# Side-chain replacements in an antibody Fv against PrtN

The target is pyocin activator protein PrtN from Gammaproteobacteria: MAAPGTAGGGGFGTFWMLFGQFGATLTVEQLRDAFFPSSTMKTMANKHSAGLLPPRVGEVYDTRDVADWWDEQRKARAS

The starting Fv, numbered sequentially along each chain, is: VH: EVQLVESGAEVKKPGSSVKVSCKASGGSTKNIIISWVRQAPGQGLEWMGRIDILEGLTRYAQKFQGRVTITADESTSTAYMELSSLRSEDTAVYYCARDEIINYGLVPAYWGQGTTVTVSS VL: QSALTQPASVSGSLGQSVTISCTGTSSDVRGLEFVSWYQQHPGKAPNLMIYDTNRASGVSNRFSGSKSGNTASLTISGLQAEDEADYYCSSVGEGAAIVFGGGTKLTVL

Co-folded model of the target and the binder:
Amino acid sequence: MAAPGTAGGGGFGTFWMLFGQFGATLTVEQLRDAFFPSSTMKTMANKHSAGLLPPRVGEVYDTRDVADWWDEQRKARAS
Amino acid sequence: EVQLVESGAEVKKPGSSVKVSCKASGGSTKNIIISWVRQAPGQGLEWMGRIDILEGLTRYAQKFQGRVTITADESTSTAYMELSSLRSEDTAVYYCARDEIINYGLVPAYWGQGTTVTVSS
Amino acid sequence: QSALTQPASVSGSLGQSVTISCTGTSSDVRGLEFVSWYQQHPGKAPNLMIYDTNRASGVSNRFSGSKSGNTASLTISGLQAEDEADYYCSSVGEGAAIVFGGGTKLTVL
């Protein structure tokens, strides 16, 4: 299964890929596995502290927020 | 030892764009996070945004959203800041800084020498 | 209006001590849990002096940082002419933005 963002999928593609794989939420470990597979959990904590990850709701990430976040990151590079 | 070297001074006309580079060397090659901070003449420091060089993740200050684009070239450990639709108010020194994460703090710890950008007609 | 308030200027005589305050003024700053201090000489980049209450590498022990309540303080003892500079406090605001105080000009008399 390809990680979201490794193919040229659009916004609908990103959400569907994440929802199909993880359901309504992702843990930080699942976020790492999907987007940053060679990162350590310390590196993920650093990204969070630097404000570079999607918003967190308690201990999890809302799948819609993750999809929106990733699409915004791709738009920023494209412009 | 961590070093940040910025590109040279720029003189620009209103309405144009400027792109400043920041080459990072020394220190850990993992988690290179670069912030951009500007300082208008006689004014304080103003954070513009940041980038994770390795993975290209960005965060922008709301004031600059839509006008600033921060990019990186991982192979040269270089970050770039491009500011578009320049106005005279954008005349400032533009600094890059390497952010360090110390357990529970986020600290712009090492700074480039600054790049003077002058916007005049 | 900065979310971190500093006095515009302070002064002290050679050999004396001065303290520069940095006070959080809104909920946009997540308290003063971790405040950093920078020294900036004219025409130069800011230089990190204090992160939280720790001195950065190579910084003289004449510089010390402290915090109490919603105020962080930079104390410079044994003032020297080279201490004349602008000083900025910094913290982390909403969305991990870096927030700077307005700066304090230190004059050594």

Every structure and effect on binding described here is computed, not measured.

## Heavy I33V

Does swapping in I33V change the binder's hold on the target?

Yes, the predicted hold weakens, so the starting Fv remains the working design. Heavy Ile33 only grazes target Ala50 and Leu52, yet with the shorter valine the complex cannot be modelled confidently. Such faint contacts do little to explain the loss.

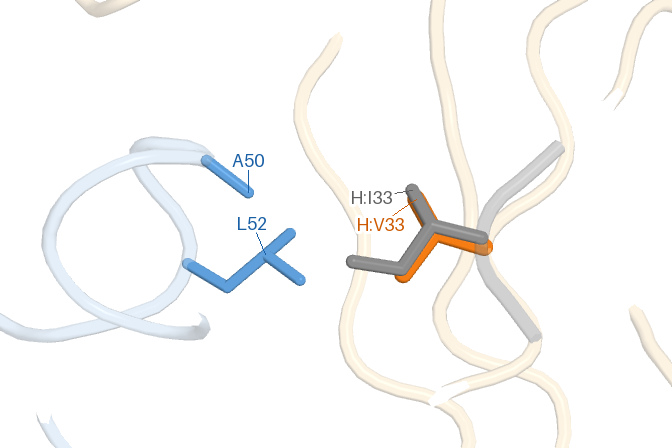
Heavy I33V beside target Ala50 and Leu52, with the old side chain gray, the new one orange and target residues blue. The close-ups each come from a single predicted structure, whose polar contacts are dashed; the text counts only contacts that most of the models share.

## Heavy N31D

Does N31D make the Fv bind better?

Yes, predicted binding rises sharply, and this variant becomes the working design. Heavy Asn31 merely brushes target Thr43 and Asn46, whereas aspartate hydrogen-bonds to both. Its similarly sized but charged side chain probably makes a better acceptor for these polar helix residues.

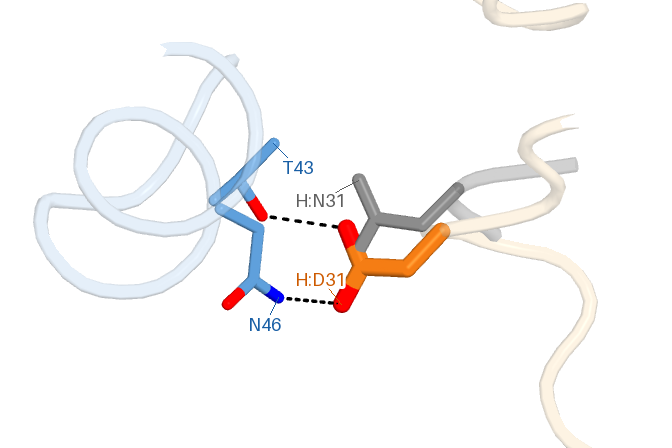
Heavy N31D beside target Thr43 and Asn46.

## Heavy L57Q

Is the L57Q variant at least as good as the working design?

No, it is predicted to fall far short. Heavy Leu57 nestles against target Phe36, Leu52, Trp69 and Gln73, while glutamine yields no reliable complex. A polar amide probably suits this largely hydrophobic patch poorly.

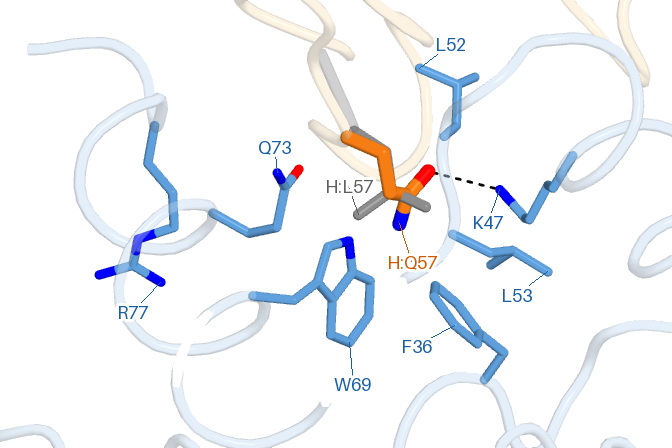
Heavy L57Q among target Phe36, Leu52, Trp69 and Gln73.

## Heavy D31T

With D31T, does the binder hold on any differently?

Yes, its predicted grip is far weaker. Heavy Asp31 bonds to target Thr43 and Asn46, but threonine leaves the binding geometry uncertain. Its neutral, shorter-reaching hydroxyl apparently cannot stand in for the carboxylate.

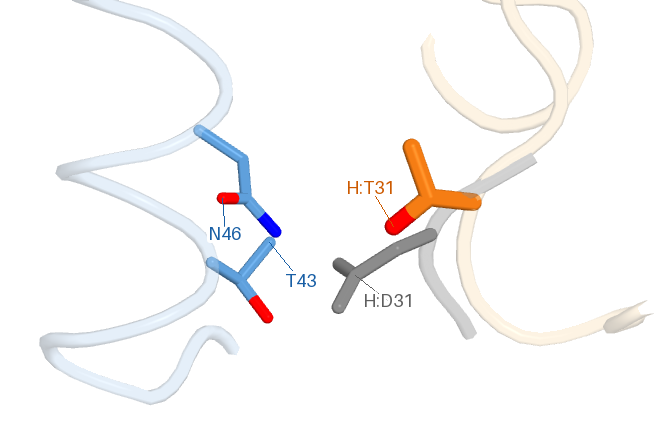
Heavy D31T beside target Thr43 and Asn46.

## Heavy E55F

Does E55F improve binding?

No, predicted binding drops. Heavy Glu55 rests against target Phe36, hydrogen-bonds to Ser39 and bonds through its backbone to Arg77. Phenylalanine packs against target Phe36 and Lys47 but makes neither bond. Heavy Asp31 also loses its bond to target Thr43, and heavy Asp52 its contact with target Leu52.

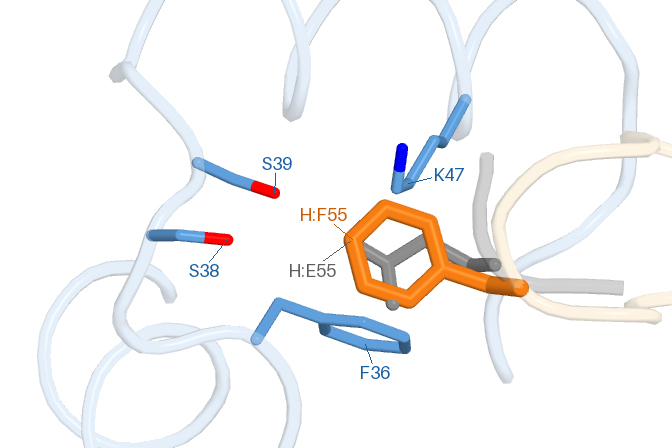
Heavy E55F near target Phe36, Ser39 and Lys47.

## Heavy E55Y

Does the E55Y variant measure up to the working design?

No, its computed binding falls short. Tyrosine packs like phenylalanine, keeps the bond to target Arg77 and trades the Ser39 bond for one to the Ser38 backbone. Heavy Ile33 gains packing against target Leu52, but heavy Asp31 and Asp52 suffer the same losses as with E55F, which may outweigh the gains.

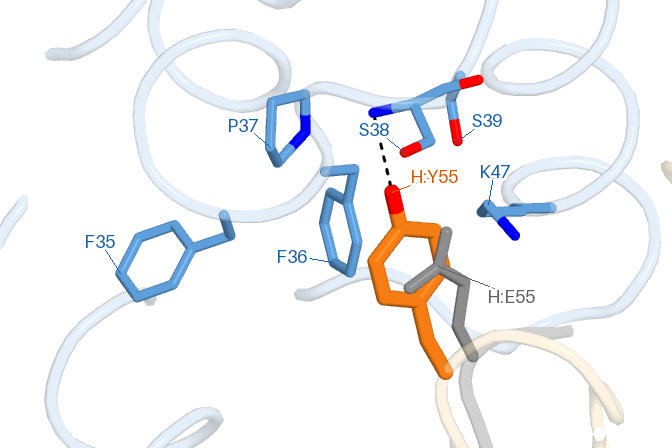
Heavy E55Y near target Phe36, Ser38, Ser39 and Lys47.

## Heavy E55W

If we swap in E55W, does the hold change?

Yes, it is predicted to loosen. Tryptophan lies against target Phe36 and Lys47 and keeps the Arg77 bond, but not the Ser39 bond. All three aromatics cost the same heavy Asp31 and Asp52 contacts, suggesting that a ring here disturbs the wider fit.

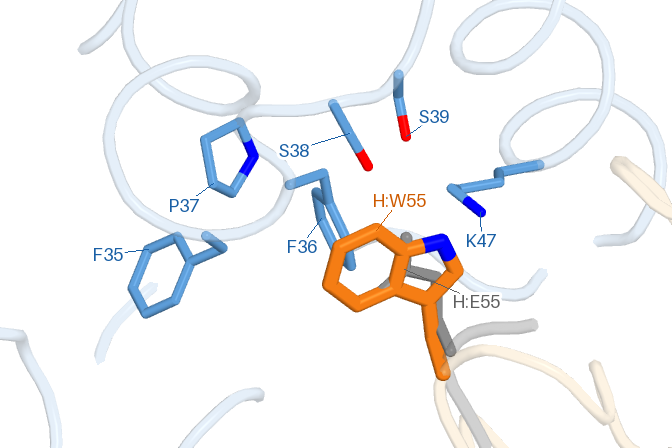
Heavy E55W near target Phe36, Ser39 and Lys47.

## Heavy D31Y

Does D31Y strengthen binding?

No, predicted binding is far worse, with no dependable model of the complex. Tyrosine removes the carboxylate that bonds to target Thr43 and Asn46, and may be too bulky beside their helix.

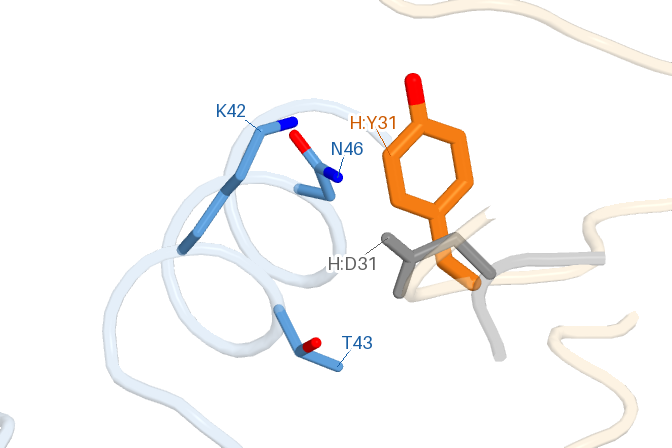
Heavy D31Y, laid onto the earlier design's pose, beside target Lys42, Thr43 and Asn46.

## Heavy I101V

Does I101V clear the bar set by the working design?

Yes, the two are predicted to be about level, though the replacement is not carried forward. Both isoleucine and valine at heavy position 101 contact target Asn46 and Ser49, so the extra carbon seems dispensable.

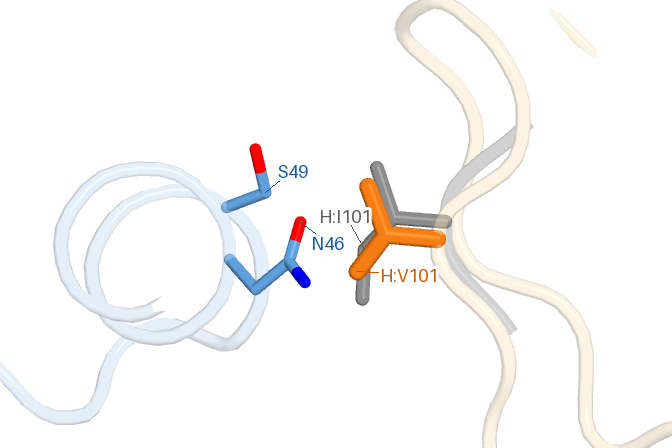
Heavy I101V beside target Asn46 and Ser49.

## Heavy L57W

Does L57W alter the binder's grip?

Yes, the predicted grip weakens greatly, and the Fv cannot be placed with confidence. Tryptophan is hydrophobic, but probably too large for leucine's place among target Phe36, Leu52, Trp69 and Gln73.

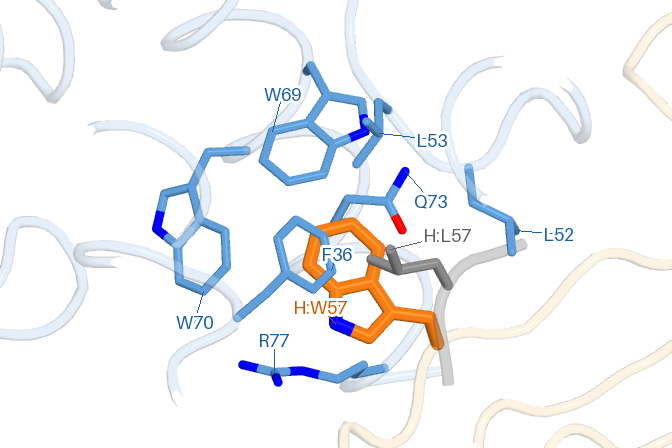
Heavy L57W among target Phe36, Leu52, Trp69 and Gln73.

## Heavy L57D

Does L57D help the Fv bind?

No, predicted binding falls steeply, and no trustworthy arrangement emerges. Aspartate branches like leucine, but burying its charge against target Phe36, Leu52 and Trp69 is likely costly.

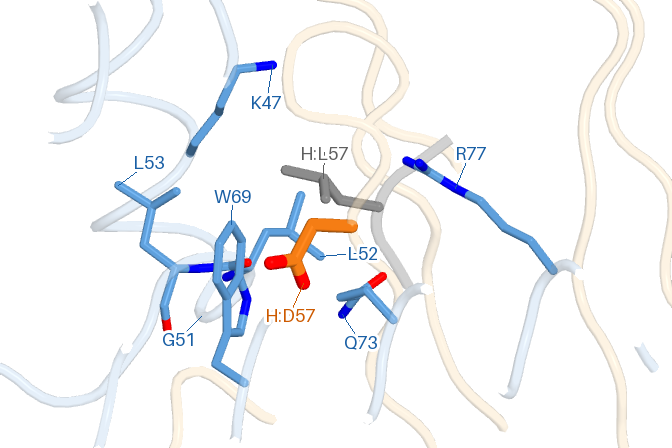
Heavy L57D, laid onto the earlier design's pose, near target Leu52, Trp69 and Gln73.

## Heavy L106I

Can the L106I variant at least match the working design?

Yes, it surpasses it in predicted binding and becomes the new working design. Leucine and isoleucine at heavy position 106 both sit against target Ala50. Branching nearer the backbone may improve the fit, but the contacts themselves do not explain the gain.

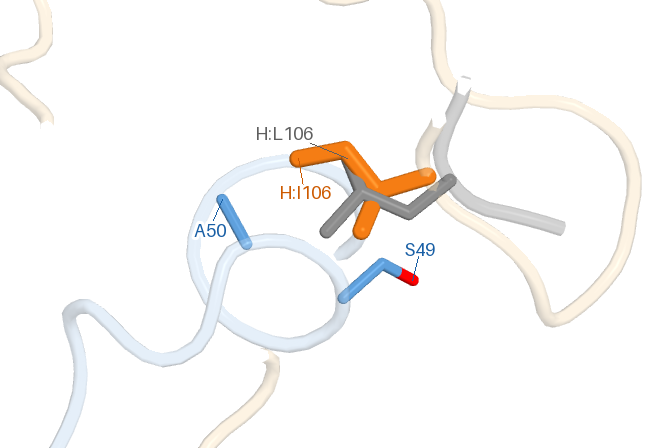
Heavy L106I beside target Ser49 and Ala50.

## Heavy L54D

With L54D swapped in, is the hold any different?

Yes, it is predicted to tighten, and L54D joins the working design. Heavy Leu54 only skims target Ser39, whereas aspartate forms a salt bridge with target Lys47. Heavy Glu55 loses its hydrogen bond to target Ser39, but the new charge pair apparently more than compensates.

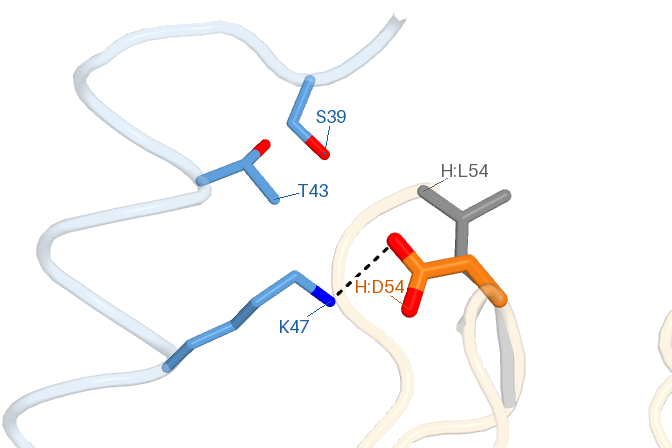
Heavy L54D near target Ser39, Thr43 and Lys47.

## Heavy D52V

Is binding better with D52V?

No, it is predicted to be far worse. Valine keeps heavy Asp52's packing against target Leu52 but cannot form its salt bridge with target Lys47. The bridge from heavy Asp54 disappears too, suggesting that Asp52 helps position the lysine for both.

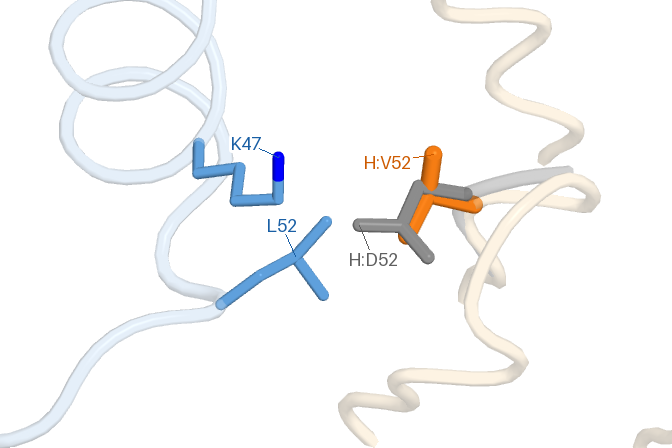
Heavy D52V beside target Lys47 and Leu52.

## Heavy L57D, with L106I and L54D in place

Does L57D keep pace with the working design in this setting?

No, it is again predicted to fall far short, and the bound structure is uncertain. Heavy Leu57 here touches target Lys47 as well as Phe36, Leu52, Trp69 and Gln73. Even with a lysine nearby, an acid seems unable to replace that packing.

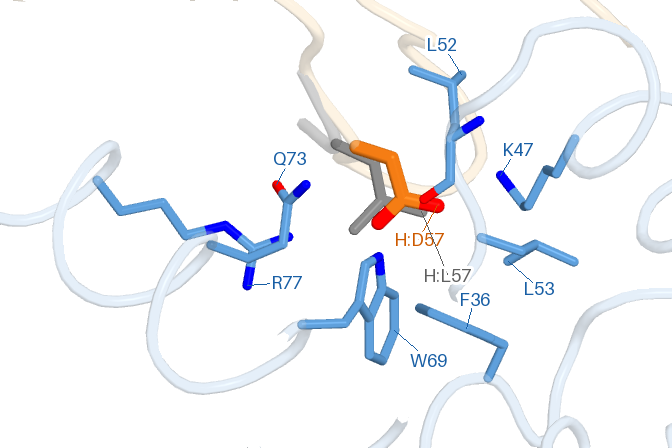
Heavy L57D, laid onto the earlier design's pose, among target Phe36, Lys47, Leu52 and Trp69.

## Heavy R59M

Does R59M change how well the binder holds on?

Yes, the modelled hold is much weaker. Heavy Arg59 hydrogen-bonds to the backbone of target Gly51, while methionine only leans on target Gly51 and Leu52. Nonpolar contact appears a poor substitute for a donor to this loop's carbonyl.

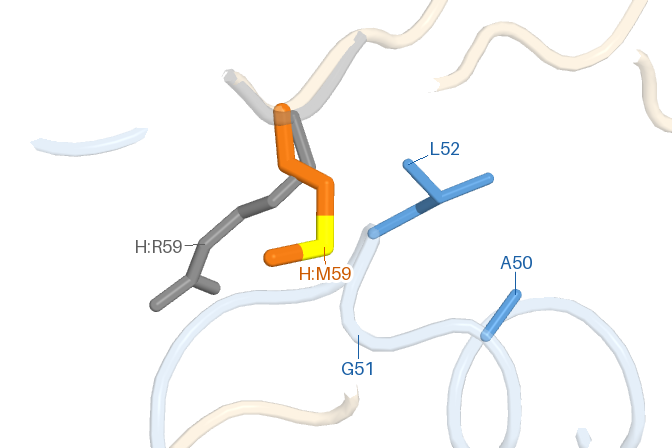
Heavy R59M near target Ala50, Gly51 and Leu52.

## Heavy D52E

Does D52E raise affinity?

No, predicted affinity declines, so heavy Asp52 stays. Glutamate retains the salt bridge with target Lys47 and packs against both Lys47 and Leu52, and the heavy Tyr104 backbone gains a bond to target Ser49. However, heavy Asp31 loses its bonds to target Thr43 and Asn46 and its packing against Thr43. The longer side chain may shift the neighbouring loop away from that helix.

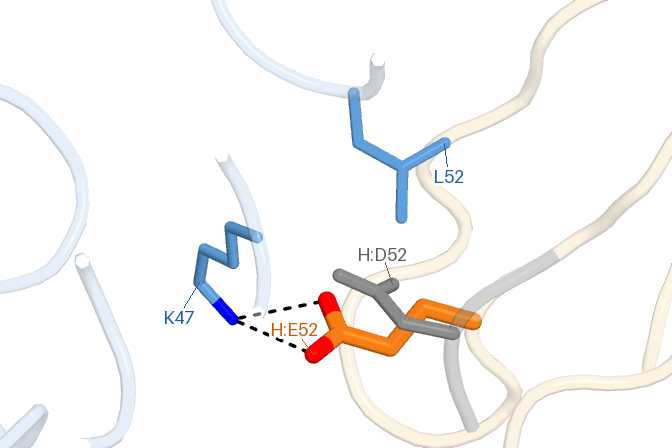
Heavy D52E beside target Lys47 and Leu52.

## Heavy N31D, L54D and L106I together

The best design carries these three replacements and is predicted to bind far better than the start, with a confidently modelled interface: VH: EVQLVESGAEVKKPGSSVKVSCKASGGSTKDIIISWVRQAPGQGLEWMGRIDIDEGLTRYAQKFQGRVTITADESTSTAYMELSSLRSEDTAVYYCARDEIINYGIVPAYWGQGTTVTVSS VL: QSALTQPASVSGSLGQSVTISCTGTSSDVRGLEFVSWYQQHPGKAPNLMIYDTNRASGVSNRFSGSKSGNTASLTISGLQAEDEADYYCSSVGEGAAIVFGGGTKLTVL

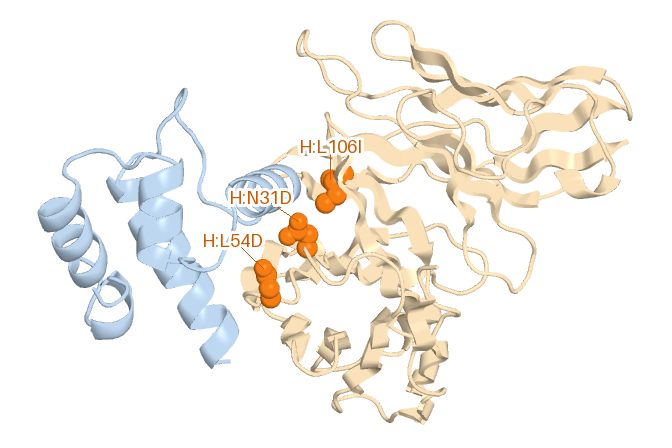
The whole final complex, with the target pale blue, the binder pale orange and side chains that differ from the start as orange spheres.

What does PrtN want from a binder?

The predictions favor short acids facing its polar helix: heavy Asp31 for target Thr43 and Asn46, and heavy Asp52 and Asp54 for target Lys47. They also favor a medium-sized hydrophobe, heavy Leu57, against target Phe36, Leu52 and Trp69, and a hydrogen-bond donor, heavy Arg59, for the target Gly51 backbone.

In the third heavy-chain loop, isoleucine is preferred to leucine at 106, while 101 accepts isoleucine or valine. Heavy Arg50 and light Ala96 contact target Ala50, and the heavy Thr58 backbone bonds to target Gln73, but no variant tests them.

On the heavy chain, the predictions argue against aromatics in place of Glu55, polar or oversized residues at 57, neutral residues at 31, shortening Ile33, removing the donor at 59, and lengthening or neutralizing Asp52.